Fitting a nanobody to a Clostridium helix-turn-helix domain

The site on this Clostridium helix-turn-helix domain protein mixes oily side chains with acidic ones, across helices and loops. A binder has to cover the first without burying the second away from water or a polar partner. Nothing here is measured in a lab: the structures and the effect of each change are all computed.

Target: MKKGEKLRLLRENKKLTREALGNEINYSPQMIYKIEVGEKEPSLKFLNTVIKYFEVPVSFFIDEVFDELFNDIRSKDLEDIIINKADLEYRGKILSREEREFILDSINKSLELYYKHININK

Starting nanobody: QVQLQESGGGLVQPGGSLRLSCAASGLTIADIFASWYRQAPGKERELVATTFPDNSTRQYADSVKGRFTISRDNAKNTVSLQMNSLKPEDTAVYYCNLLRLDPDGVDQYWGQGTQVTVSS

Modelled complex:
Amino acid sequence: MKKGEKLRLLRENKKLTREALGNEINYSPQMIYKIEVGEKEPSLKFLNTVIKYFEVPVSFFIDEVFDELFNDIRSKDLEDIIINKADLEYRGKILSREEREFILDSINKSLELYYKHININK
Amino acid sequence: QVQLQESGGGLVQPGGSLRLSCAASGLTIADIFASWYRQAPGKERELVATTFPDNSTRQYADSVKGRFTISRDNAKNTVSLQMNSLKPEDTAVYYCNLLRLDPDGVDQYWGQGTQVTVSS
């Protein structure tokens, strides 16, 4: 489900018109309409305003695939976790140094392909 | 009818720990967002922690990272918040929140709240 559809559902659940919501969050009803129908991508400022207003987590609006790649990591340094964390396990097996290095190289290569994909599909 | 009951609040000294629990009835918590919010006196209610529908992804407010852990137990239909290294600034009423999204709409449910007080 697209971000705009989620916004529309939140607004309708509170029985708000676009005009009424716009008055509450200081955005025009035309801007809200364009975002809801997918004509315009919401800015981070817009999303931060709506998550505070509707009291929903920002992850409600974010694609879960990307959330799993970037938000599931308690440490934000994935390389540090993979290389330096004591007794790191995968499926119940403690990973060796060689296995950790191989995994990190594979992640780096996979992210390179992913970033090329995003640029191609823009 | 959906009901959320928070428990585990109380008075604790700085540096102490508490574990909050939220028991849900009338709604299965699997595959929905589950969150803890808190509201200090005179302040707006703020998000503390969220666990995603996939049950493996978690997010935290910067002020509680490394100290608080959200978890869910789908078999017991409960959401928990482990709070360690508590500070006076953590004093608030803590609310359980469930958020379900489907093609026909969104449903959001709030608990009654449980008081957490961190004071010497």
């Amino acid at each position: 489900m697209k971000k705009g559809e989620k916004l529309r559902l939140l607004r309708e659940n509170k029985k708000l018109t676009r005009e009424a919501l716009g008055n509450e969050i200081n955005y025009s009803p035309q801007m809200i309409y364009k975002i809801e129908v997918g004509e315009k991508e919401p800015s981070l400022k817009f999303l931060n305003t709506v998550i505070k207003y509707f009291e929903v987590p920002v992850s409600f609006f974010i694609d879960e695939v990307f959330d799993e790649l970037f938000n599931d990591i308690r440490s934000k340094d994935l390389e540090d976790i993979i290389i330096n964390k004591a007794d790191l396990e995968y499926r119940g097996k403690i990973l060796s140094r060689e296995e950790r290095e191989f995994i990190l190289d594979s992640i780096n290569k996979s992210l390179e392909l992913y970033y090329k994909h995003i640029n191609i599909n823009k | 009818q959906v009901q959320l009951q928070e428990s585990g609040g109380g008075l604790v000294q700085p540096g102490g720990s508490l574990r909050l629990s939220c028991a849900a009835s009338g709604l299965t918590i699997a595959d929905i967002f589950a969150s803890w919010y808190r509201q200090a006196p005179g302040k707006e209610r703020e998000l503390v922690a969220t666990t995603f529908p996939d049950n493996s992804t978690r997010q935290y407010a910067d002020s509680v990272k490394g100290r608080f852990t959200i978890s869910r137990d789908n078999a017991k239909n409960t959401v928990s918040l482990q709070m360690n290294s508590l500070k006076p600034e953590d004093t608030a009423v803590y609310y359980c929140n469930l958020l379900r999204l489907d093609p026909d709409g969104v449903d959001q449910y709030w608990g009654q709240g449980t008081q957490v007080t961190v004071s010497s």

Numbering is sequential along each chain, not an antibody scheme. Every replacement is in the nanobody, and each design builds on the running best, initially the starting sequence.

The first design makes Q59L in CDR2 and P103F in CDR3. Gln59 hydrogen-bonds to target Ser59, and Pro103 grazes target Met1 and Leu9. According to the prediction, this variant binds worse than the running best. No reliable pose emerges, but leucine cannot keep that hydrogen bond, which may contribute.

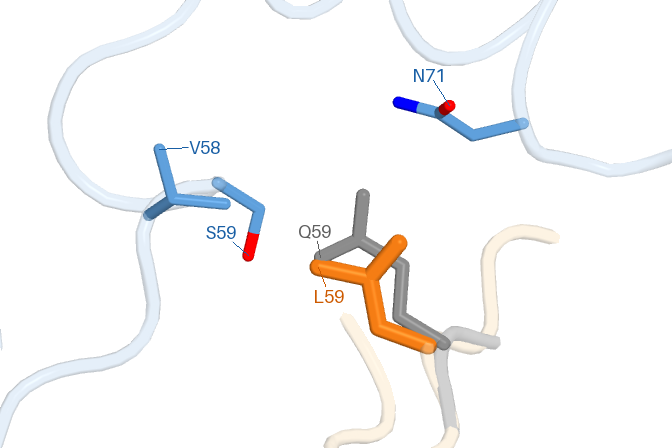
Q59L overlaid on the earlier pose near target Val58, Ser59 and Asn71, with the old side chain gray, the new one orange and the target blue. Each close-up shows one of several predicted models, with close polar atoms joined by dashes; only those that persist from model to model count as bonds in the text.

Next come T50N, P103A and D104R. CDR2's Thr50 rests on target Pro57, while Pro103 and Asp104 brush target Leu9. Predicted binding after these replacements is about unchanged. The pose is uncertain, leaving open whether each is harmless or their effects cancel. The starting sequence stays.

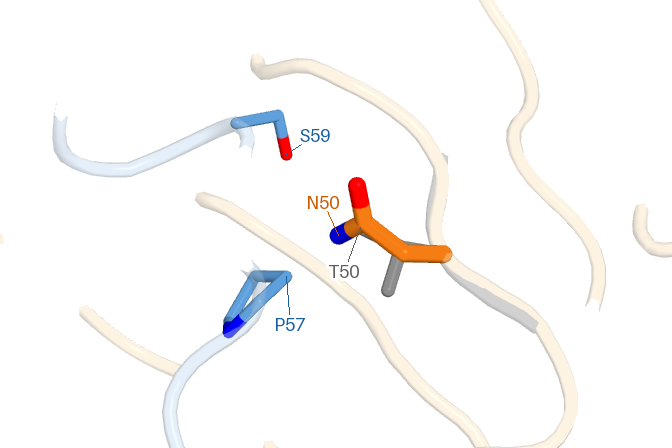
T50N overlaid on the earlier pose beside target Pro57 and Ser59.

F33Y, L101I, G105S and V106I follow together. CDR1's Phe33 lies against target Ser59 and Phe60. In CDR3, Leu101 meets target Met1, Lys6 and Phe60, Gly105 skims target Leu9, and Val106 contacts target Leu9, Leu10, Asn13 and Phe60. The modelled grip is looser than before. No dependable pose shows why, though the added bulk at 33 or 106 could crowd the area around target Phe60.

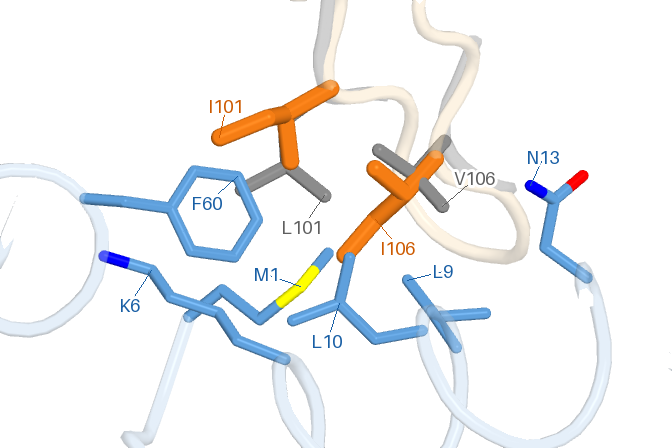
L101I and V106I overlaid on the earlier pose among target Met1, Lys6, Leu9, Leu10, Asn13 and Phe60.

Another design pairs D54I with L99I. CDR2's Asp54 has no lasting contact, and CDR3's Leu99 sits on target Val56 and Phe60. According to the structural model, binding is essentially unaffected. In a shifted pose, Ile54 meets target Glu64 and Ile99 keeps leucine's partners, suggesting that an equally large oily group serves there. Neither is kept.

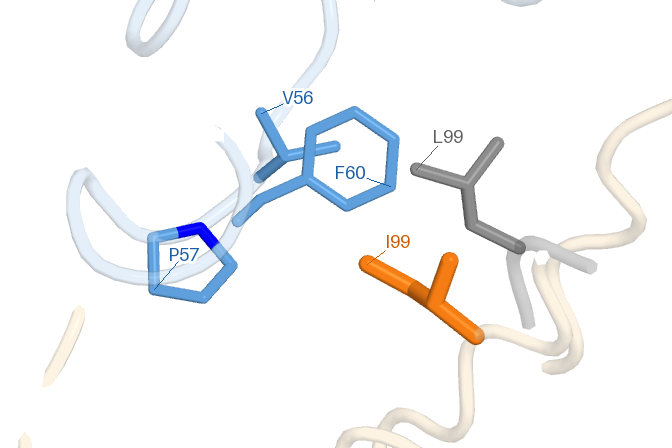
L99I against target Val56, Pro57 and Phe60.

T50D, L99V and L101Q alter the residue on target Pro57 and both leucines on target Phe60. The prediction is that this variant binds worse than the running best. Its placement is unresolved, but a charge, a shorter side chain and an amide would all plausibly cover this nonpolar patch less well.

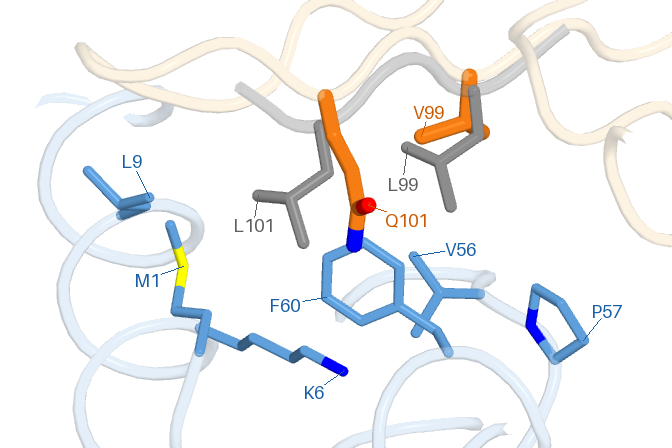
L101Q and L99V overlaid on the earlier pose near target Met1, Lys6, Leu9, Val56, Pro57 and Phe60.

The next design combines D54S, V106I and Q108E. Asp54 is unengaged, Val106 lies by target Leu9 and Leu10, and CDR3's Gln108 hydrogen-bonds to the backbone of target Glu55. Computed binding is reduced, and no trustworthy pose results. Glutamate lacks glutamine's amide donor and could repel target Glu55, although V106I has now also appeared in two weaker designs.

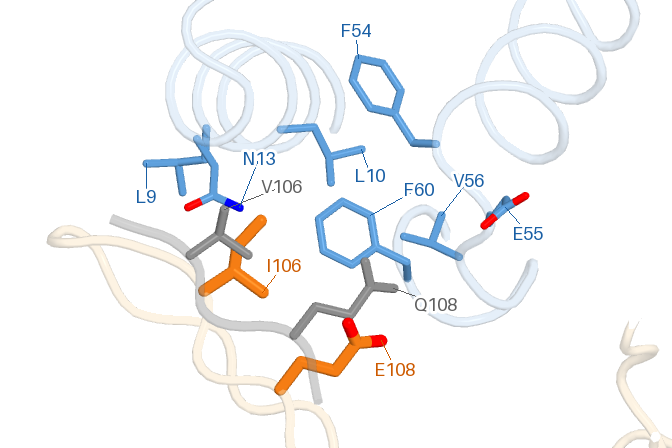
V106I and Q108E near target Leu9, Leu10, Asn13, Phe54, Glu55, Val56 and Phe60.

D54S returns with L99Q, which replaces the leucine on target Val56 and Phe60. The expected grip is looser than before, again without a settled pose. Since Asp54 makes no steady contact, putting a polar amide on the oily patch is the likelier cause, though the two are not separated.

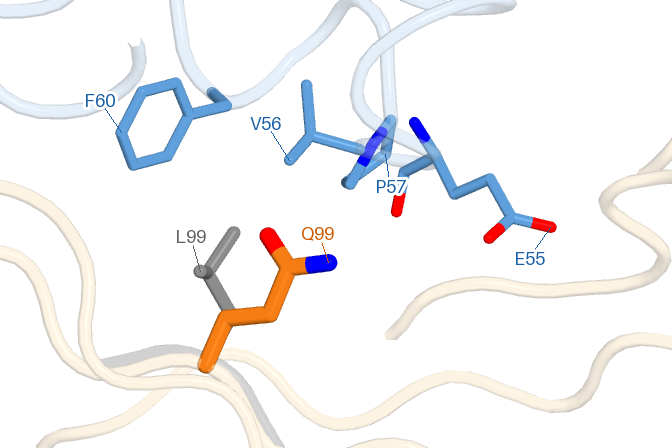
L99Q overlaid on the earlier pose near target Glu55, Val56, Pro57 and Phe60.

Now D31N and F52L join T50N and D104R. CDR1's Asp31 has no regular partner, CDR2's Phe52 leans on target Ser59, Thr50 covers target Pro57, and Asp104 grazes target Leu9. In the structural model, these replacements increase binding, and all are carried forward. The pose moves: Asn31 reaches target Ile73, and Leu101 gains target Phe66. Asn50 keeps target Pro57 and adds a hydrogen bond to target Ser59, which Leu52 still touches. Arg104 only brushes target Leu9. Shedding two acids may suit this acidic site, but T50N and D104R brought no gain alongside P103A, so context seems to matter.

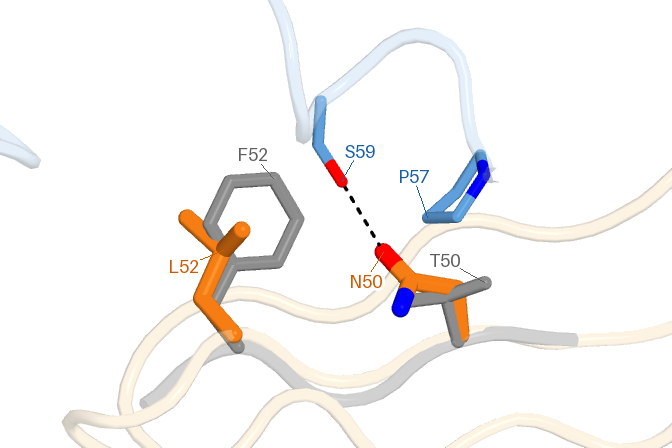
F52L and T50N beside target Pro57 and Ser59, with the old binder overlaid on the new pose.

L52A, L101I and G105R come next. Leu52 touches target Ser59, Leu101 spans target Met1, Lys6, Phe60, Phe66 and Phe70, and Gly105 skims target Leu9. According to the prediction, this variant binds better than the running best and takes its place. The pose shifts again. Ala52 has no steady contact, Ile101 trades target Phe66 and Phe70 for Leu9, and Arg105 hardly touches the target. These contacts do not explain the gain, though L101I, earlier part of a weaker design, is evidently tolerated here.

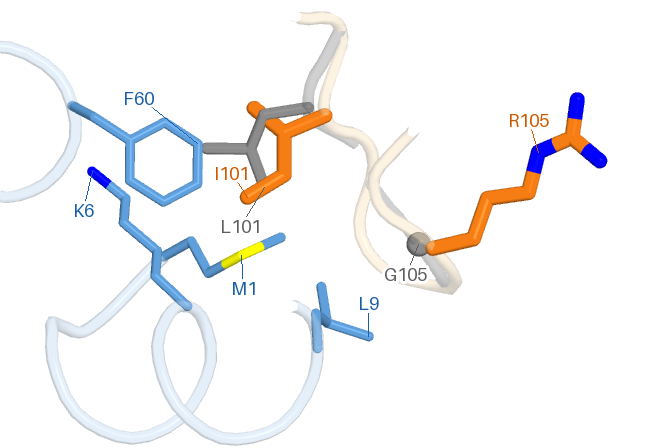
L101I and G105R near target Met1, Lys6, Leu9 and Phe60, with the old binder overlaid on the new pose.

F33W, Q59Y, R105F and Q108Y arrive together. Phe33 rests on target Ser59 and Phe60, Gln59 lightly meets target Pro57 through Ser59, Arg105 grazes target Leu9, and Gln108 bonds to the target's Glu55 backbone. Predicted binding is greatly reduced, with no credible pose. The large rings may not fit, and the amide at 108 is gone, but no single replacement can be blamed.

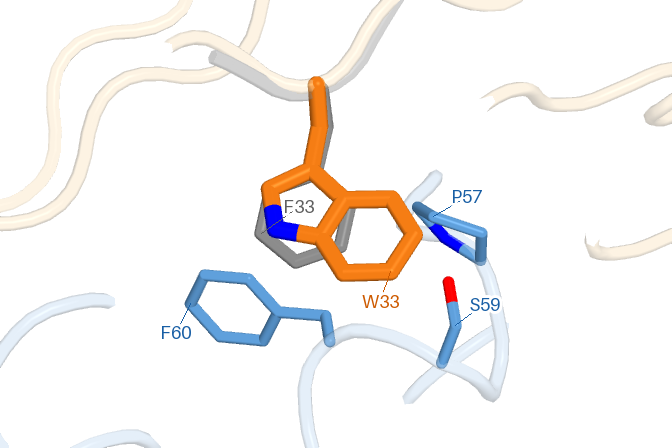
F33W overlaid on the earlier pose against target Pro57, Ser59 and Phe60.

D54N and I101V change the unengaged Asp54 and the isoleucine on target Met1, Lys6, Leu9 and Phe60. The modelled grip is tighter than before, and both are kept. Val101 sits among target Phe60, Phe66 and Phe70, while Asn54 brushes target Val65 and Leu69. Phe33 gains target Pro57, Ala52 meets target Asp63, and CDR2's Ser56 hydrogen-bonds to that aspartate. Pro103 lets go of target Met1, and Val106 of target Phe60. A compact valine may nest better among the rings, and a neutral 54 may ease CDR2's approach to target Asp63.

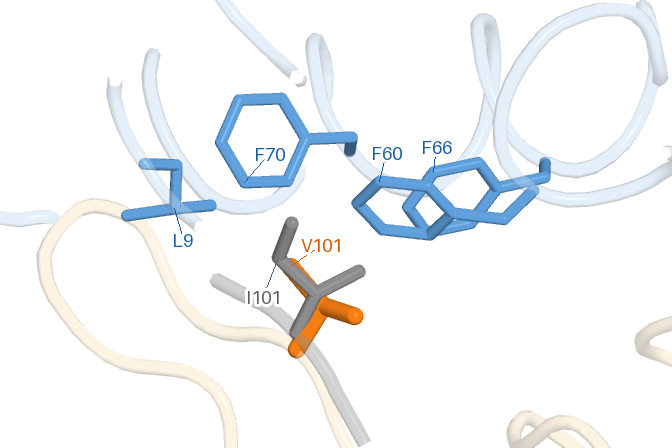
I101V among target Leu9, Phe60, Phe66 and Phe70, with the old binder overlaid on the new pose.

The following design carries F33L, V106Q and Q108D. Phe33 now covers target Pro57, Ser59, Phe60 and Phe66. Val106 contacts target Leu9, Leu10 and Asn13, with a backbone hydrogen bond to the last, and Gln108 holds the target's Glu55 backbone. According to the structural model, binding decreases sharply. The pose is undetermined, but losing a ring, making an oily contact polar and placing an acid near target Glu55 could each hurt.

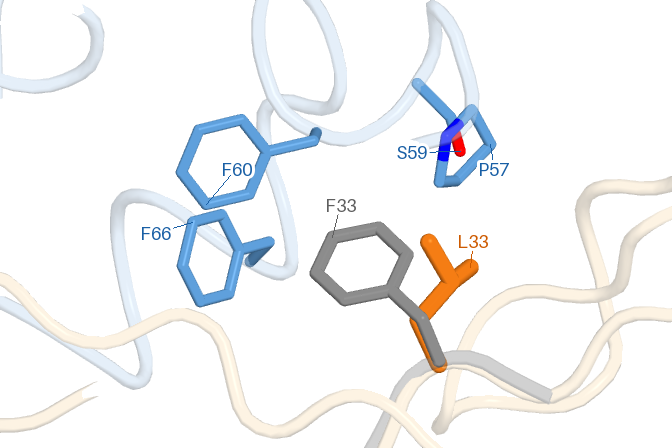
F33L overlaid on the earlier pose near target Pro57, Ser59, Phe60 and Phe66.

T57N, L99M and D102E are next. CDR2's Thr57 hydrogen-bonds to target Asp63, Leu99 lies on target Val56 and Phe60, and CDR3's Asp102 grazes target Leu9 and Phe70. This variant is predicted to bind better and becomes the running best. Met99 adds target Pro57 to leucine's partners, whereas Asn57 only brushes target Asp63 and Glu102 stays peripheral. Arg104 loses a salt bridge to target Asp77, and Val106 its packing on target Asn13. Methionine's flexible, nonpolar reach is a plausible source of the gain, though it is not tested alone.

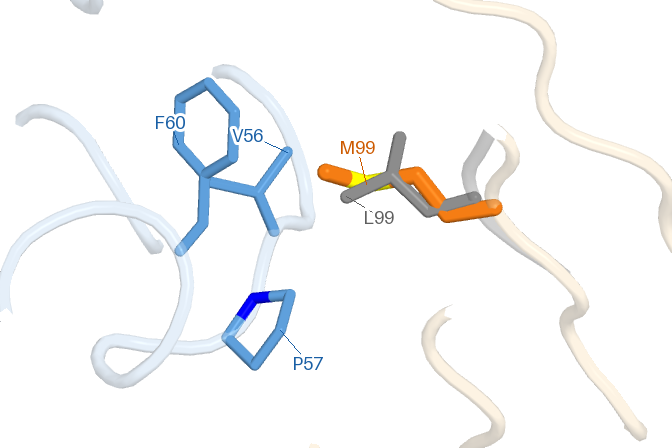
L99M against target Val56, Pro57 and Phe60.

Another design makes N50Q, S56P and P103H. Asn50 touches target Pro57 and bonds to target Ser59, and Ser56 bonds to target Asp63 and touches target Val65. Pro103 by now lies against target Ile73, Arg74, Asp77 and Asp80. Computed binding falls steeply. In a displaced pose, Gln50 keeps only target Pro57, Pro56 loses steady contact, and His103 just grazes target Asp72. Also gone are Asn31's contact with target Leu69, Val101's with target Phe66, and Gln59's bond to the target's Val58 backbone. Losing CDR2's hydrogen bonds along with the proline's fit probably unseats the nanobody.

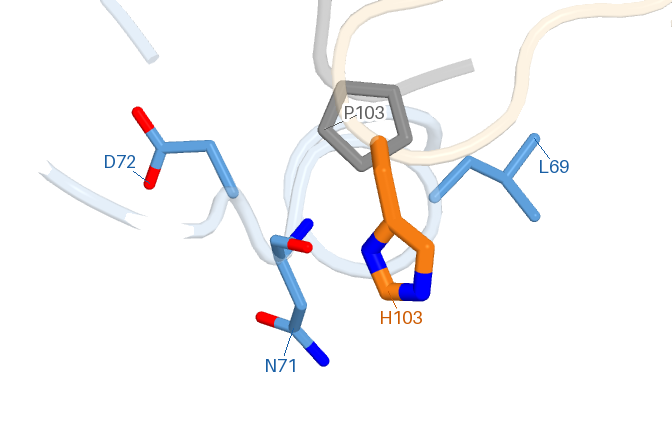
P103H near target Leu69, Asn71 and Asp72, with the old binder overlaid on the new pose.

F33N, S56A and R104V replace the ring over target Pro57, Ser59, Phe60 and Phe66, the serine bonded to target Asp63, and an arginine that now touches target Ile83 and forms a salt bridge with target Glu79. The predicted grip is looser than before. Asn33 retains only target Phe66, Ala56 only target Val65, and Val104 merely skims target Leu9. Asn57 picks up the bond to target Asp63, and Pro53 gains target Val65 and Leu69, but Val101 leaves target Phe60, and Asn31 and Gln59 lose their holds. The gains apparently cannot make up for the lost ring coverage and charge pairing.

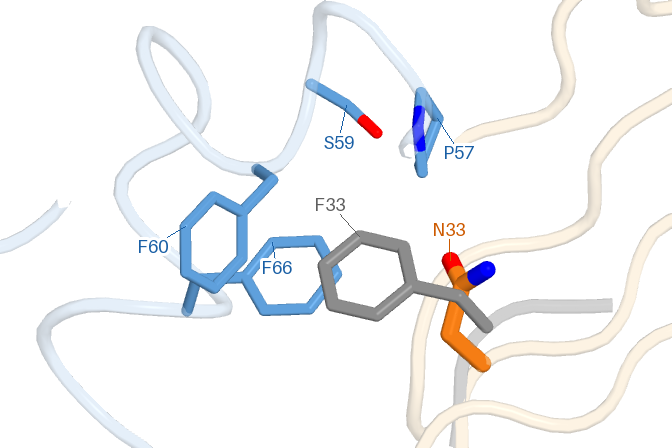
F33N near target Pro57, Ser59, Phe60 and Phe66.

The best design overall is the one completed by T57N, L99M and D102E. It also carries D31N, T50N, F52A, D54N, L101V, D104R and G105R. It is predicted to bind far better than the start, with a confidently modelled interface.

Final nanobody: QVQLQESGGGLVQPGGSLRLSCAASGLTIANIFASWYRQAPGKERELVANTAPNNSNRQYADSVKGRFTISRDNAKNTVSLQMNSLKPEDTAVYYCNLMRVEPRRVDQYWGQGTQVTVSS

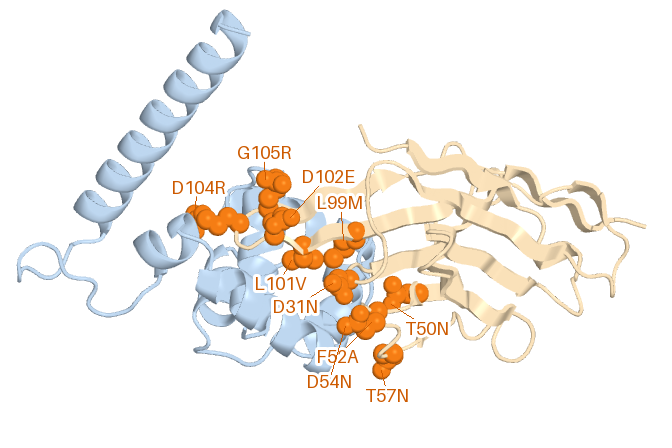
The whole final complex, with the target pale blue, the binder pale orange and side chains that differ from the start as orange spheres.

The predictions favor a well-fitted nonpolar core over target Val56, Pro57, Phe60, Phe66 and Phe70: phenylalanine at nanobody position 33, a long oily side chain such as methionine at 99, and compact valine at 101. Beside it, Val106 covers target Leu9 and Pro103 rests against the stretch from target Ile73 to Asp80.

Around that core they favor polar partners: Asn50 for target Ser59, Ser56 for target Asp63, Gln59 for the target's Val58 backbone, and Arg104 for target Glu79. Target Glu55 is held by Gln108 and by framework Tyr37, Arg45 and Trp110, the last three never varied. Neutral amides at 31 and 54 accompany gains.

The predictions argue against replacing Phe33, Val106 or Gln108, putting polar groups at 99 or 101, adding acids at 50 or 108, and placing rings larger than proline at 103. Because replacements always come in groups, these preferences remain inferences about combinations.